The target is bacterial aspartate 1-decarboxylase.

Target sequence: MYRTFLKTKLHRVTLTAADPDYEGSISIDRTLCRAAGLLEYEQVDVLDINNGSRFTTYVIYGEPGQVQVNGAAARLVRPGDLVIVLAYCRLEEAEVATHRPRVVLMGPGNVIASTEDKPLELP

Starting minibinder sequence: NEEERIERLNERLEEAHQRLLRQFQREYRKENGGKEPPVDPKEFKSFAVFFAFLQSPAMRGNPVAQRIRRQMLRVMERIARELRRINQ

All structures and binding effects described here are computed predictions, not measurements.

The first mutant, L13K/F51L, alters binder Leu13 in helix 1, which rests on target Pro108, and binder Phe51 in helix 2, which lies against target Gly65. Predicted binding is much weaker than for the starting design, which remains the baseline, the best design so far. No reliable bound arrangement emerges. A charge beside the nonpolar proline or the loss of the aromatic ring could be responsible.

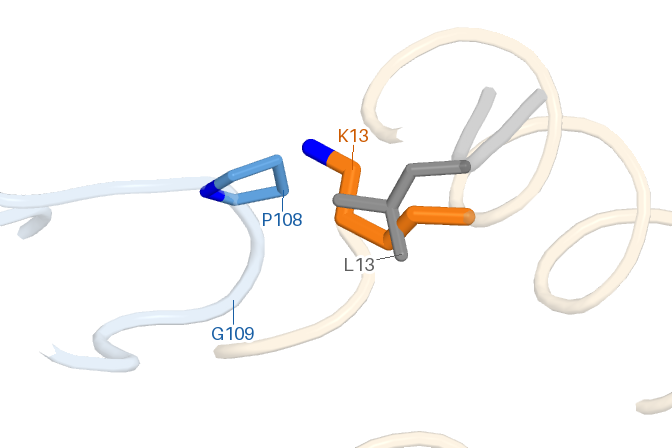
L13K beside target Pro108 and Gly109, with the old side chain in gray, the new one in orange and target residues in blue. These views use one predicted model apiece and draw its polar contacts as dashes; the text counts only contacts that most of the models share.

In V49A/R69H, the residues replaced are Val49 of helix 2, in contact with target Pro79, and Arg69 of helix 3, which only grazes target Pro64. The pair makes predicted binding much weaker, and the binder cannot be placed with confidence. Alanine may offer too little nonpolar surface, although its effect cannot be separated from that of the histidine.

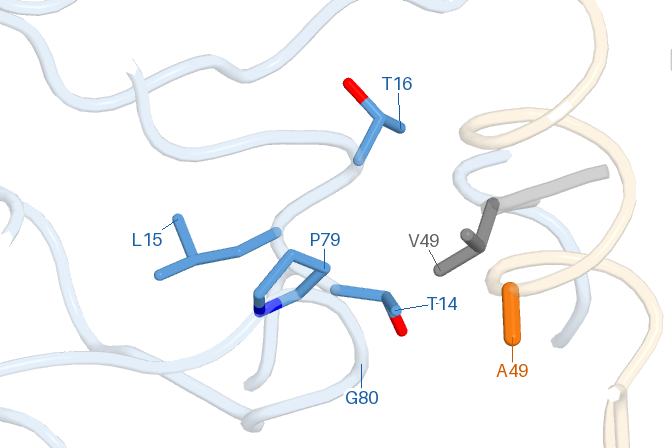
V49A, shown with target Thr14, Thr16 and Pro79.

L13S/V49I changes the binder leucine on target Pro108 and the binder valine on target Pro79. Predicted binding is weaker. Binder Ser13 still meets its proline and Ile49 additionally reaches target Thr16, so the contacts offer no clear explanation, though a small polar serine is plausibly a poorer partner for a proline ring.

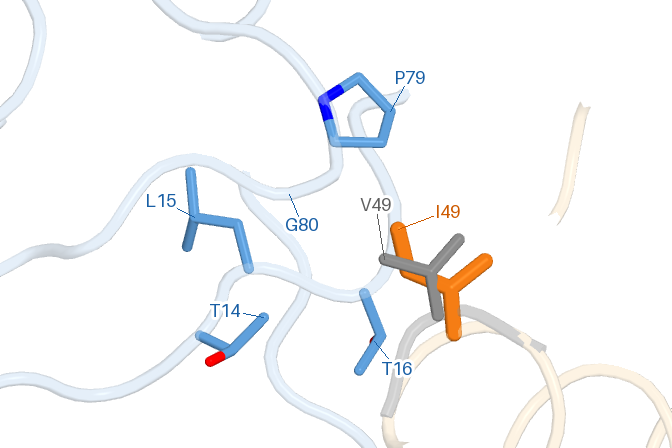
V49I near target Thr16, Pro79 and Gly80.

S46N/I79V involves binder Ser46, a loop residue that brushes target Thr14, and Ile79 of helix 3, which sits against target Val111. Predicted binding is stronger, and both mutations enter the baseline. Binder Asn46 lightly contacts target Thr14 and Gly80, the new valine retains target Val111, and binder Val49 leaves target Pro79. The shorter side chain may fit more comfortably, but neither mutation can be credited alone.

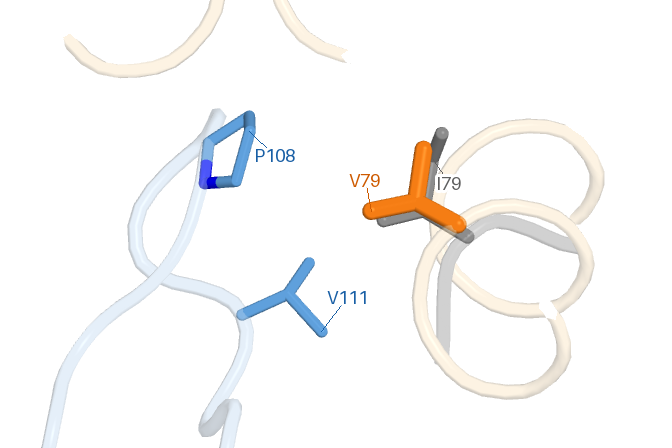
I79V with target Pro108 and Val111.

A52G removes the methyl group with which binder Ala52, in helix 2, touches target Thr16. The result is weaker predicted binding. Glycine hardly reaches the threonine, and binder Ala48 loses target Gly109, although binder Val49 regains target Pro79. The methyl probably fills a small space, and glycine may also loosen the helix.

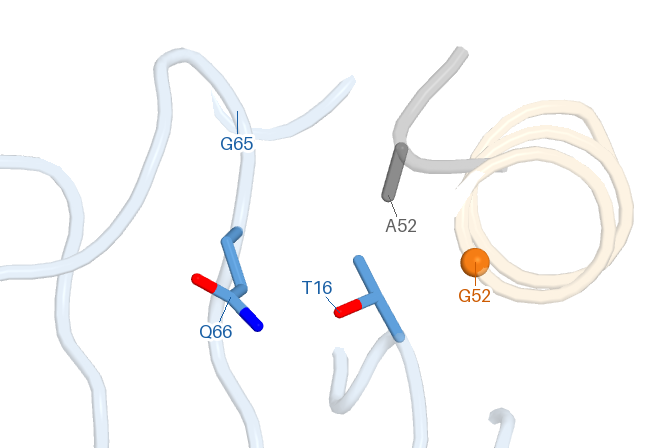
A52G alongside target Thr16, Gly65 and Gln66.

N10W/L83I replaces Asn10 of helix 1, next to target Pro108, and Leu83 of helix 3, which spans target Pro108, Val111 and Ala113. Predicted binding becomes far weaker. Tryptophan covers all three and target Gly107, while isoleucine keeps only marginal contacts. Binder Arg69 gains a hydrogen bond to the backbone of target Pro64, but binder Met76 and Val79 both leave target Val111, suggesting that helix 3 is displaced.

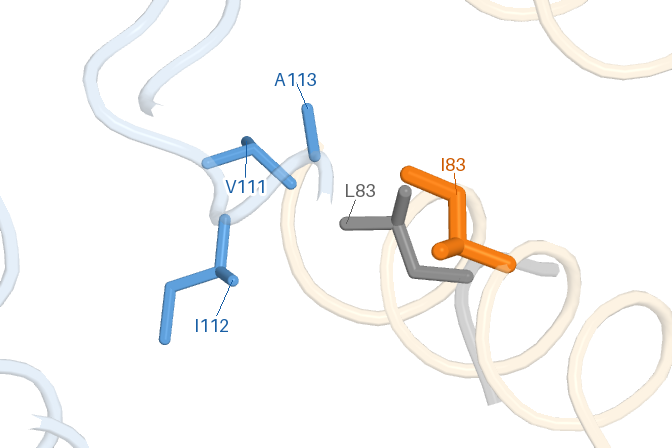
L83I near target Val111, Ile112 and Ala113, with the old binder laid onto the new pose.

Both mutations in F51I/Q55V fall in binder helix 2, where Phe51 and Gln55 meet target Gly65 and Pro64, respectively. This mutant has much weaker predicted binding and no dependable docked structure. Isoleucine and valine branch at the beta carbon, which may suit the helix poorly, and they supply neither the flat ring nor the long polar arm they replace.

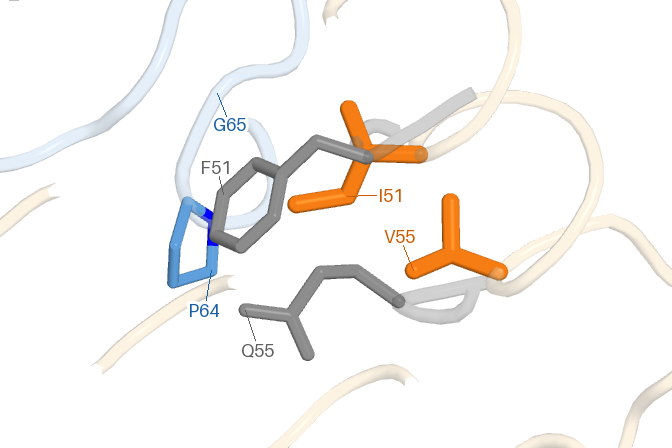
F51I/Q55V opposite target Pro64 and Gly65.

M76R substitutes arginine for Met76 of helix 3, which leans on target Val111. Predicted binding strengthens, and the mutation is carried forward. Arginine preserves that contact and hydrogen-bonds to the backbone of target Gly109 and Asn110, probably benefiting from a nonpolar stem joined to a polar tip. Target Pro64 also gains a contact with binder Phe51 and a backbone hydrogen bond with binder Gln55.

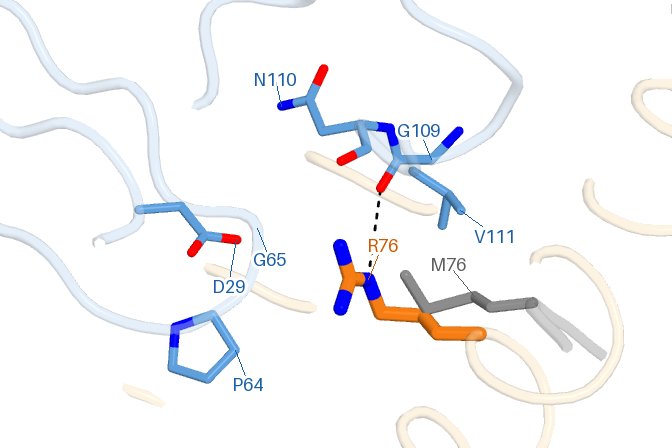
M76R among target residues including Gly109, Asn110 and Val111.

N10F puts an aromatic ring in place of the binder asparagine adjoining target Pro108. Relative to the new baseline, predicted binding is weaker. The ring adds target Gly107, but binder Ile6 and Leu83 lose target Pro108, and binder Val79 loses target Val111. As in the tryptophan mutant, bulk here seems to gain local contact at its neighbors' expense.

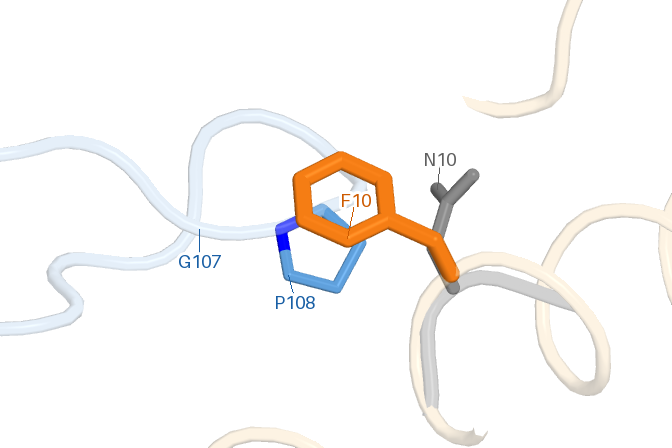
N10F next to target Gly107 and Pro108.

V79H exchanges binder Val79, which in this baseline touches target Pro108 and Val111. Much weaker predicted binding follows. Histidine keeps only the proline, and although binder Ala80 picks up the target valine, binder Leu83 loses both residues and Ile6 loses the proline. A larger, polar ring probably fits badly in this aliphatic cluster.

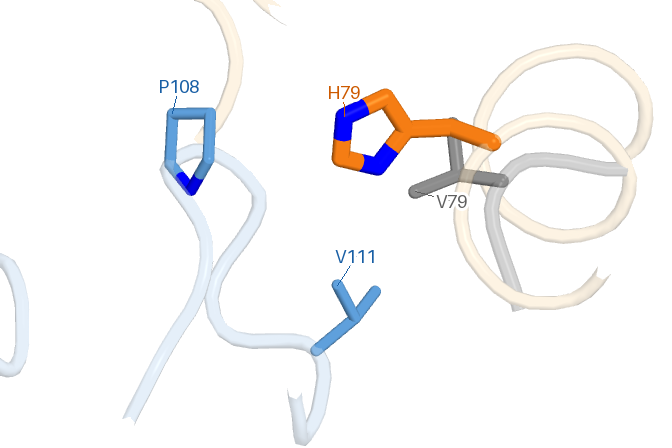
V79H, drawn with target Pro108 and Val111.

R69F acts on binder Arg69, which now has no consistent partner on the target. Predicted binding is essentially unchanged, and the baseline keeps arginine. Phenylalanine finds no lasting contact either, and although binder Val79 loses target Val111, position 69 appears peripheral to the interface.

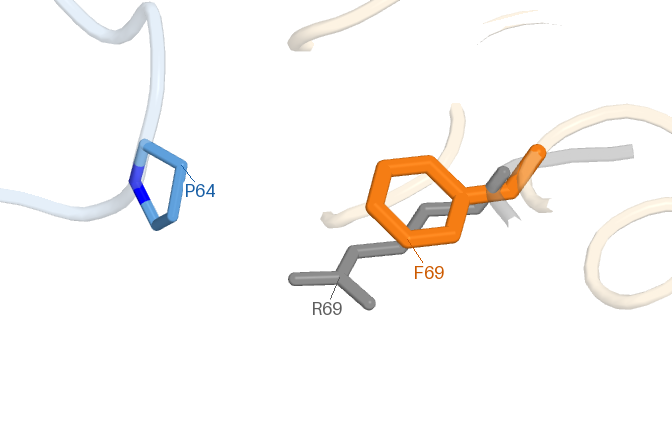
R69F, shown with target Pro64.

F51H/L83F alters binder Phe51, currently against target Pro64, and binder Leu83, on target Pro108, Val111 and Ala113. Together they leave predicted binding far weaker. Histidine only skims its proline, whereas the new phenylalanine keeps the leucine's partners and adds target Gly107; binder Ile6 loses target Pro108. Either polarity at position 51 or crowding at position 83 could account for the result.

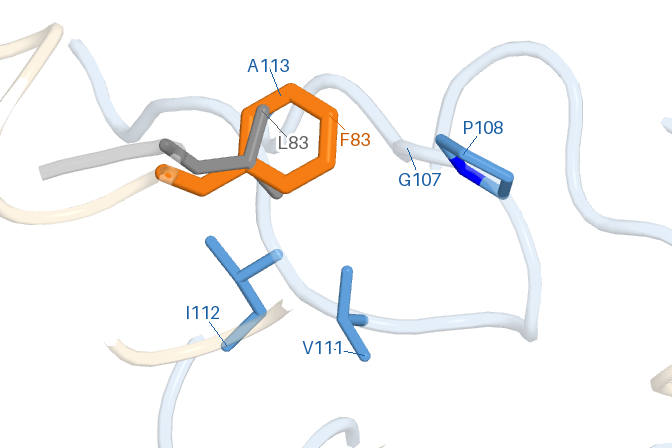
L83F amid target Gly107, Pro108, Val111 and Ala113.

A80L enlarges Ala80 of helix 3, which lies just within reach of target Val111. Predicted binding weakens. Leucine makes fuller contact with the valine, but binder Arg76 loses its hydrogen bond to target Gly109 and binder Ile6 parts from target Pro108. The extra volume may shift how the helices sit.

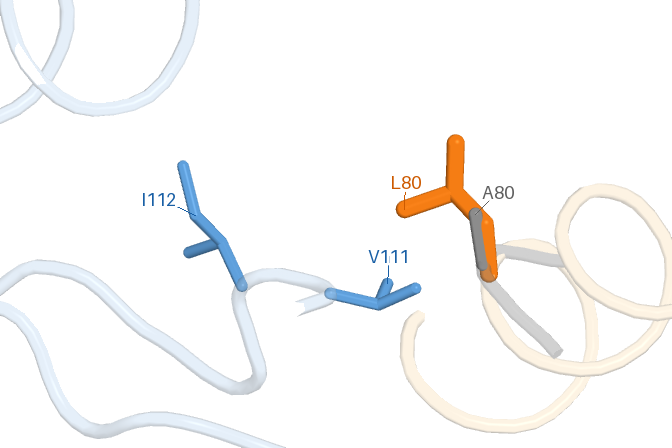
A80L beside target Val111 and Ile112.

P37I/Q55E combines a change at binder Pro37, a loop residue without regular target contact, with one at binder Gln55, which hydrogen-bonds to the backbone of target Pro64. Predicted binding is stronger, making this mutant the baseline. Binder Ile37 remains unengaged, while Glu55 rests on the target proline without the hydrogen bond and Phe51 leaves it. In a binder loop, Pro57 now contacts target Glu63, with which binder Arg60 forms a salt bridge. That charge pairing may explain the gain, but which mutation brings it about is unresolved.

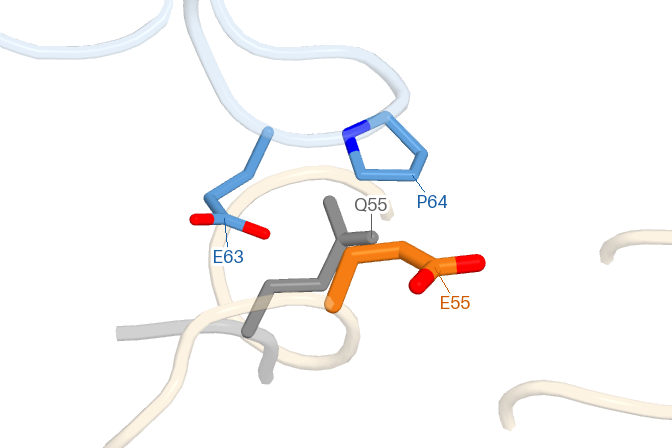
Q55E with target Glu63 and Pro64.

A52T returns to the binder alanine facing target Thr16. With threonine, predicted binding is much weaker. The new residue adds target Gly65, and binder Val49 and Val79 gain proline contacts, but binder Phe51, Glu55 and Pro57 lose their hold on the target loop from Glu63 to Gly65. A branched side chain plausibly wedges helix 2 away from this loop.

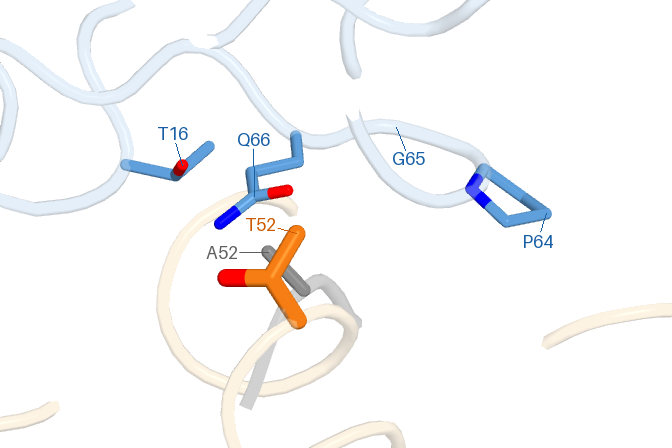
A52T near target Thr16, Pro64 and Gly65.

L13A/A80I shortens the binder leucine on target Pro108 and lengthens the binder alanine at the edge of target Val111. Predicted binding proves far weaker. Isoleucine settles against the valine, but the new alanine scarcely reaches the proline, which binder Ile6 and Leu83 also lose even as Val79 gains it. Both changes may contribute, given the earlier mutants at these positions.

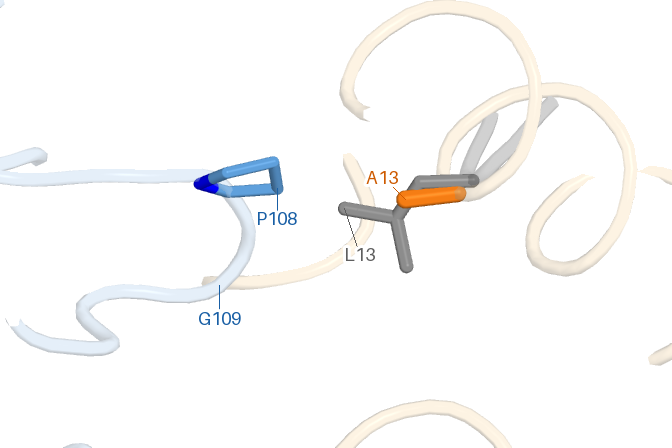
L13A alongside target Pro108 and Gly109.

F51M trades the ring of binder Phe51, now on target Gly65, for a flexible chain. This single mutation gives much weaker predicted binding. Methionine makes no persistent contact, and binder Glu55, Pro57 and Val79 lose target Pro64, Glu63 and Val111, respectively, although binder Val49 recovers target Pro79. Hydrophobicity alone seems insufficient: a flat, nonpolar ring probably lies better against the exposed backbone of a glycine.

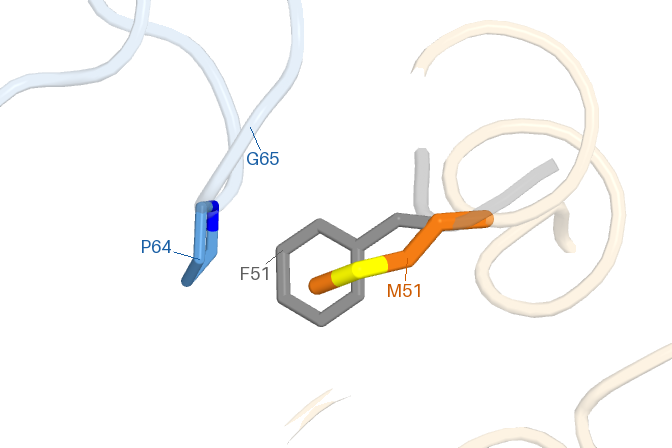
F51M opposite target Pro64 and Gly65.

R76T replaces binder Arg76, whose steady contact in this baseline is with target Val111. Predicted binding is far weaker. Threonine makes only glancing contact with the valine. Since both methionine and arginine reach it, side-chain length is the likely requirement.

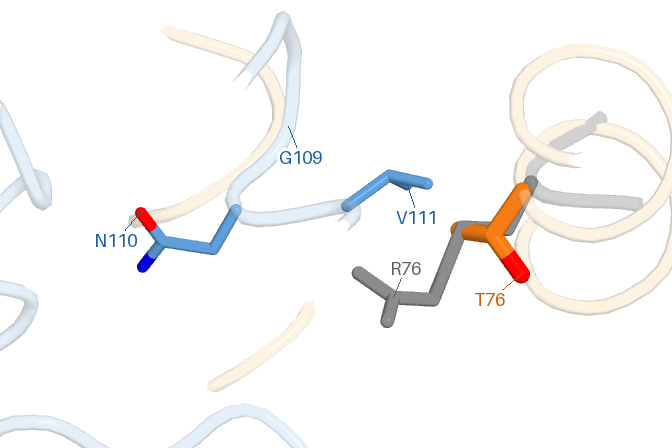
R76T with target Gly109, Asn110 and Val111.

A52M/E55A changes binder Ala52, on target Thr16, and binder Glu55, on target Pro64. The combination yields weaker predicted binding. Methionine extends to target Gly65 and Gln66, while the new alanine has no stable partner. Binder Ile6, Phe51 and Pro57 lose contacts, though Val49 regains one. Methionine may displace the phenylalanine as threonine appears to, but removal of the glutamate could also matter.

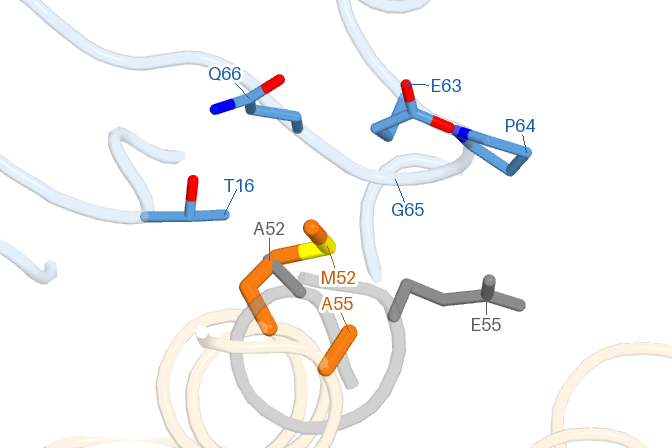
A52M/E55A with target Thr16 and Glu63 through Gln66.

The best design overall carries P37I/S46N/Q55E/M76R/I79V. Its predicted binding is much stronger than that of the starting design, and its interface is modelled with confidence.

Final sequence: NEEERIERLNERLEEAHQRLLRQFQREYRKENGGKEIPVDPKEFKNFAVFFAFLESPAMRGNPVAQRIRRQMLRVRERVARELRRINQ

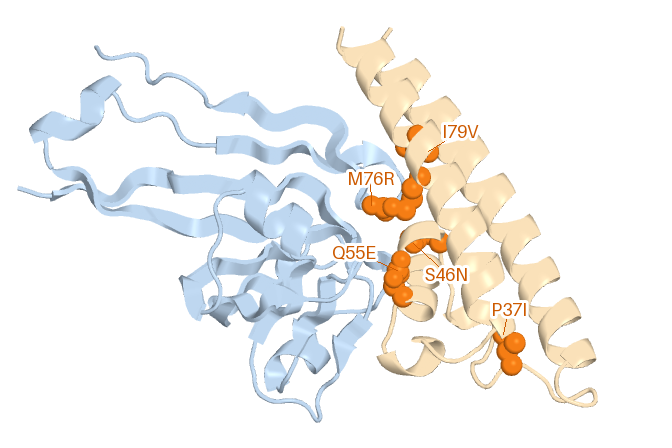
The final complex, with the target in pale blue, the binder in pale orange and side chains that differ from the start as orange spheres.

The predictions favor a binder that covers target Pro108, Val111 and Ala113 with moderately sized, mostly aliphatic side chains. Binder Ile6, Asn10 and Leu13 gather on the proline, Val79 meets the valine, Leu83 spans all three, and Asn87 hydrogen-bonds to the alanine's backbone. Binder position 76 calls for a long side chain, with arginine the best of those tried.

Along binder helix 2, the predictions favor phenylalanine at position 51 against target Gly65 and alanine at position 52 against target Thr16, while the unvaried binder Ala48 contacts target Thr14 and Gly109. The preferred arrangement also sets binder Glu55 on target Pro64, and binder Pro57 and the positively charged Arg60 against target Glu63.

The predictions disfavor bulk at binder positions 10 and 80, histidine at 79, and either shrinking or enlarging alanine 52. Replacing binder Leu13, Val49 or Leu83 also looks unfavorable, though that evidence comes only from paired mutations. On this surface, a contact gained by a larger side chain seldom appears to repay those its neighbors lose.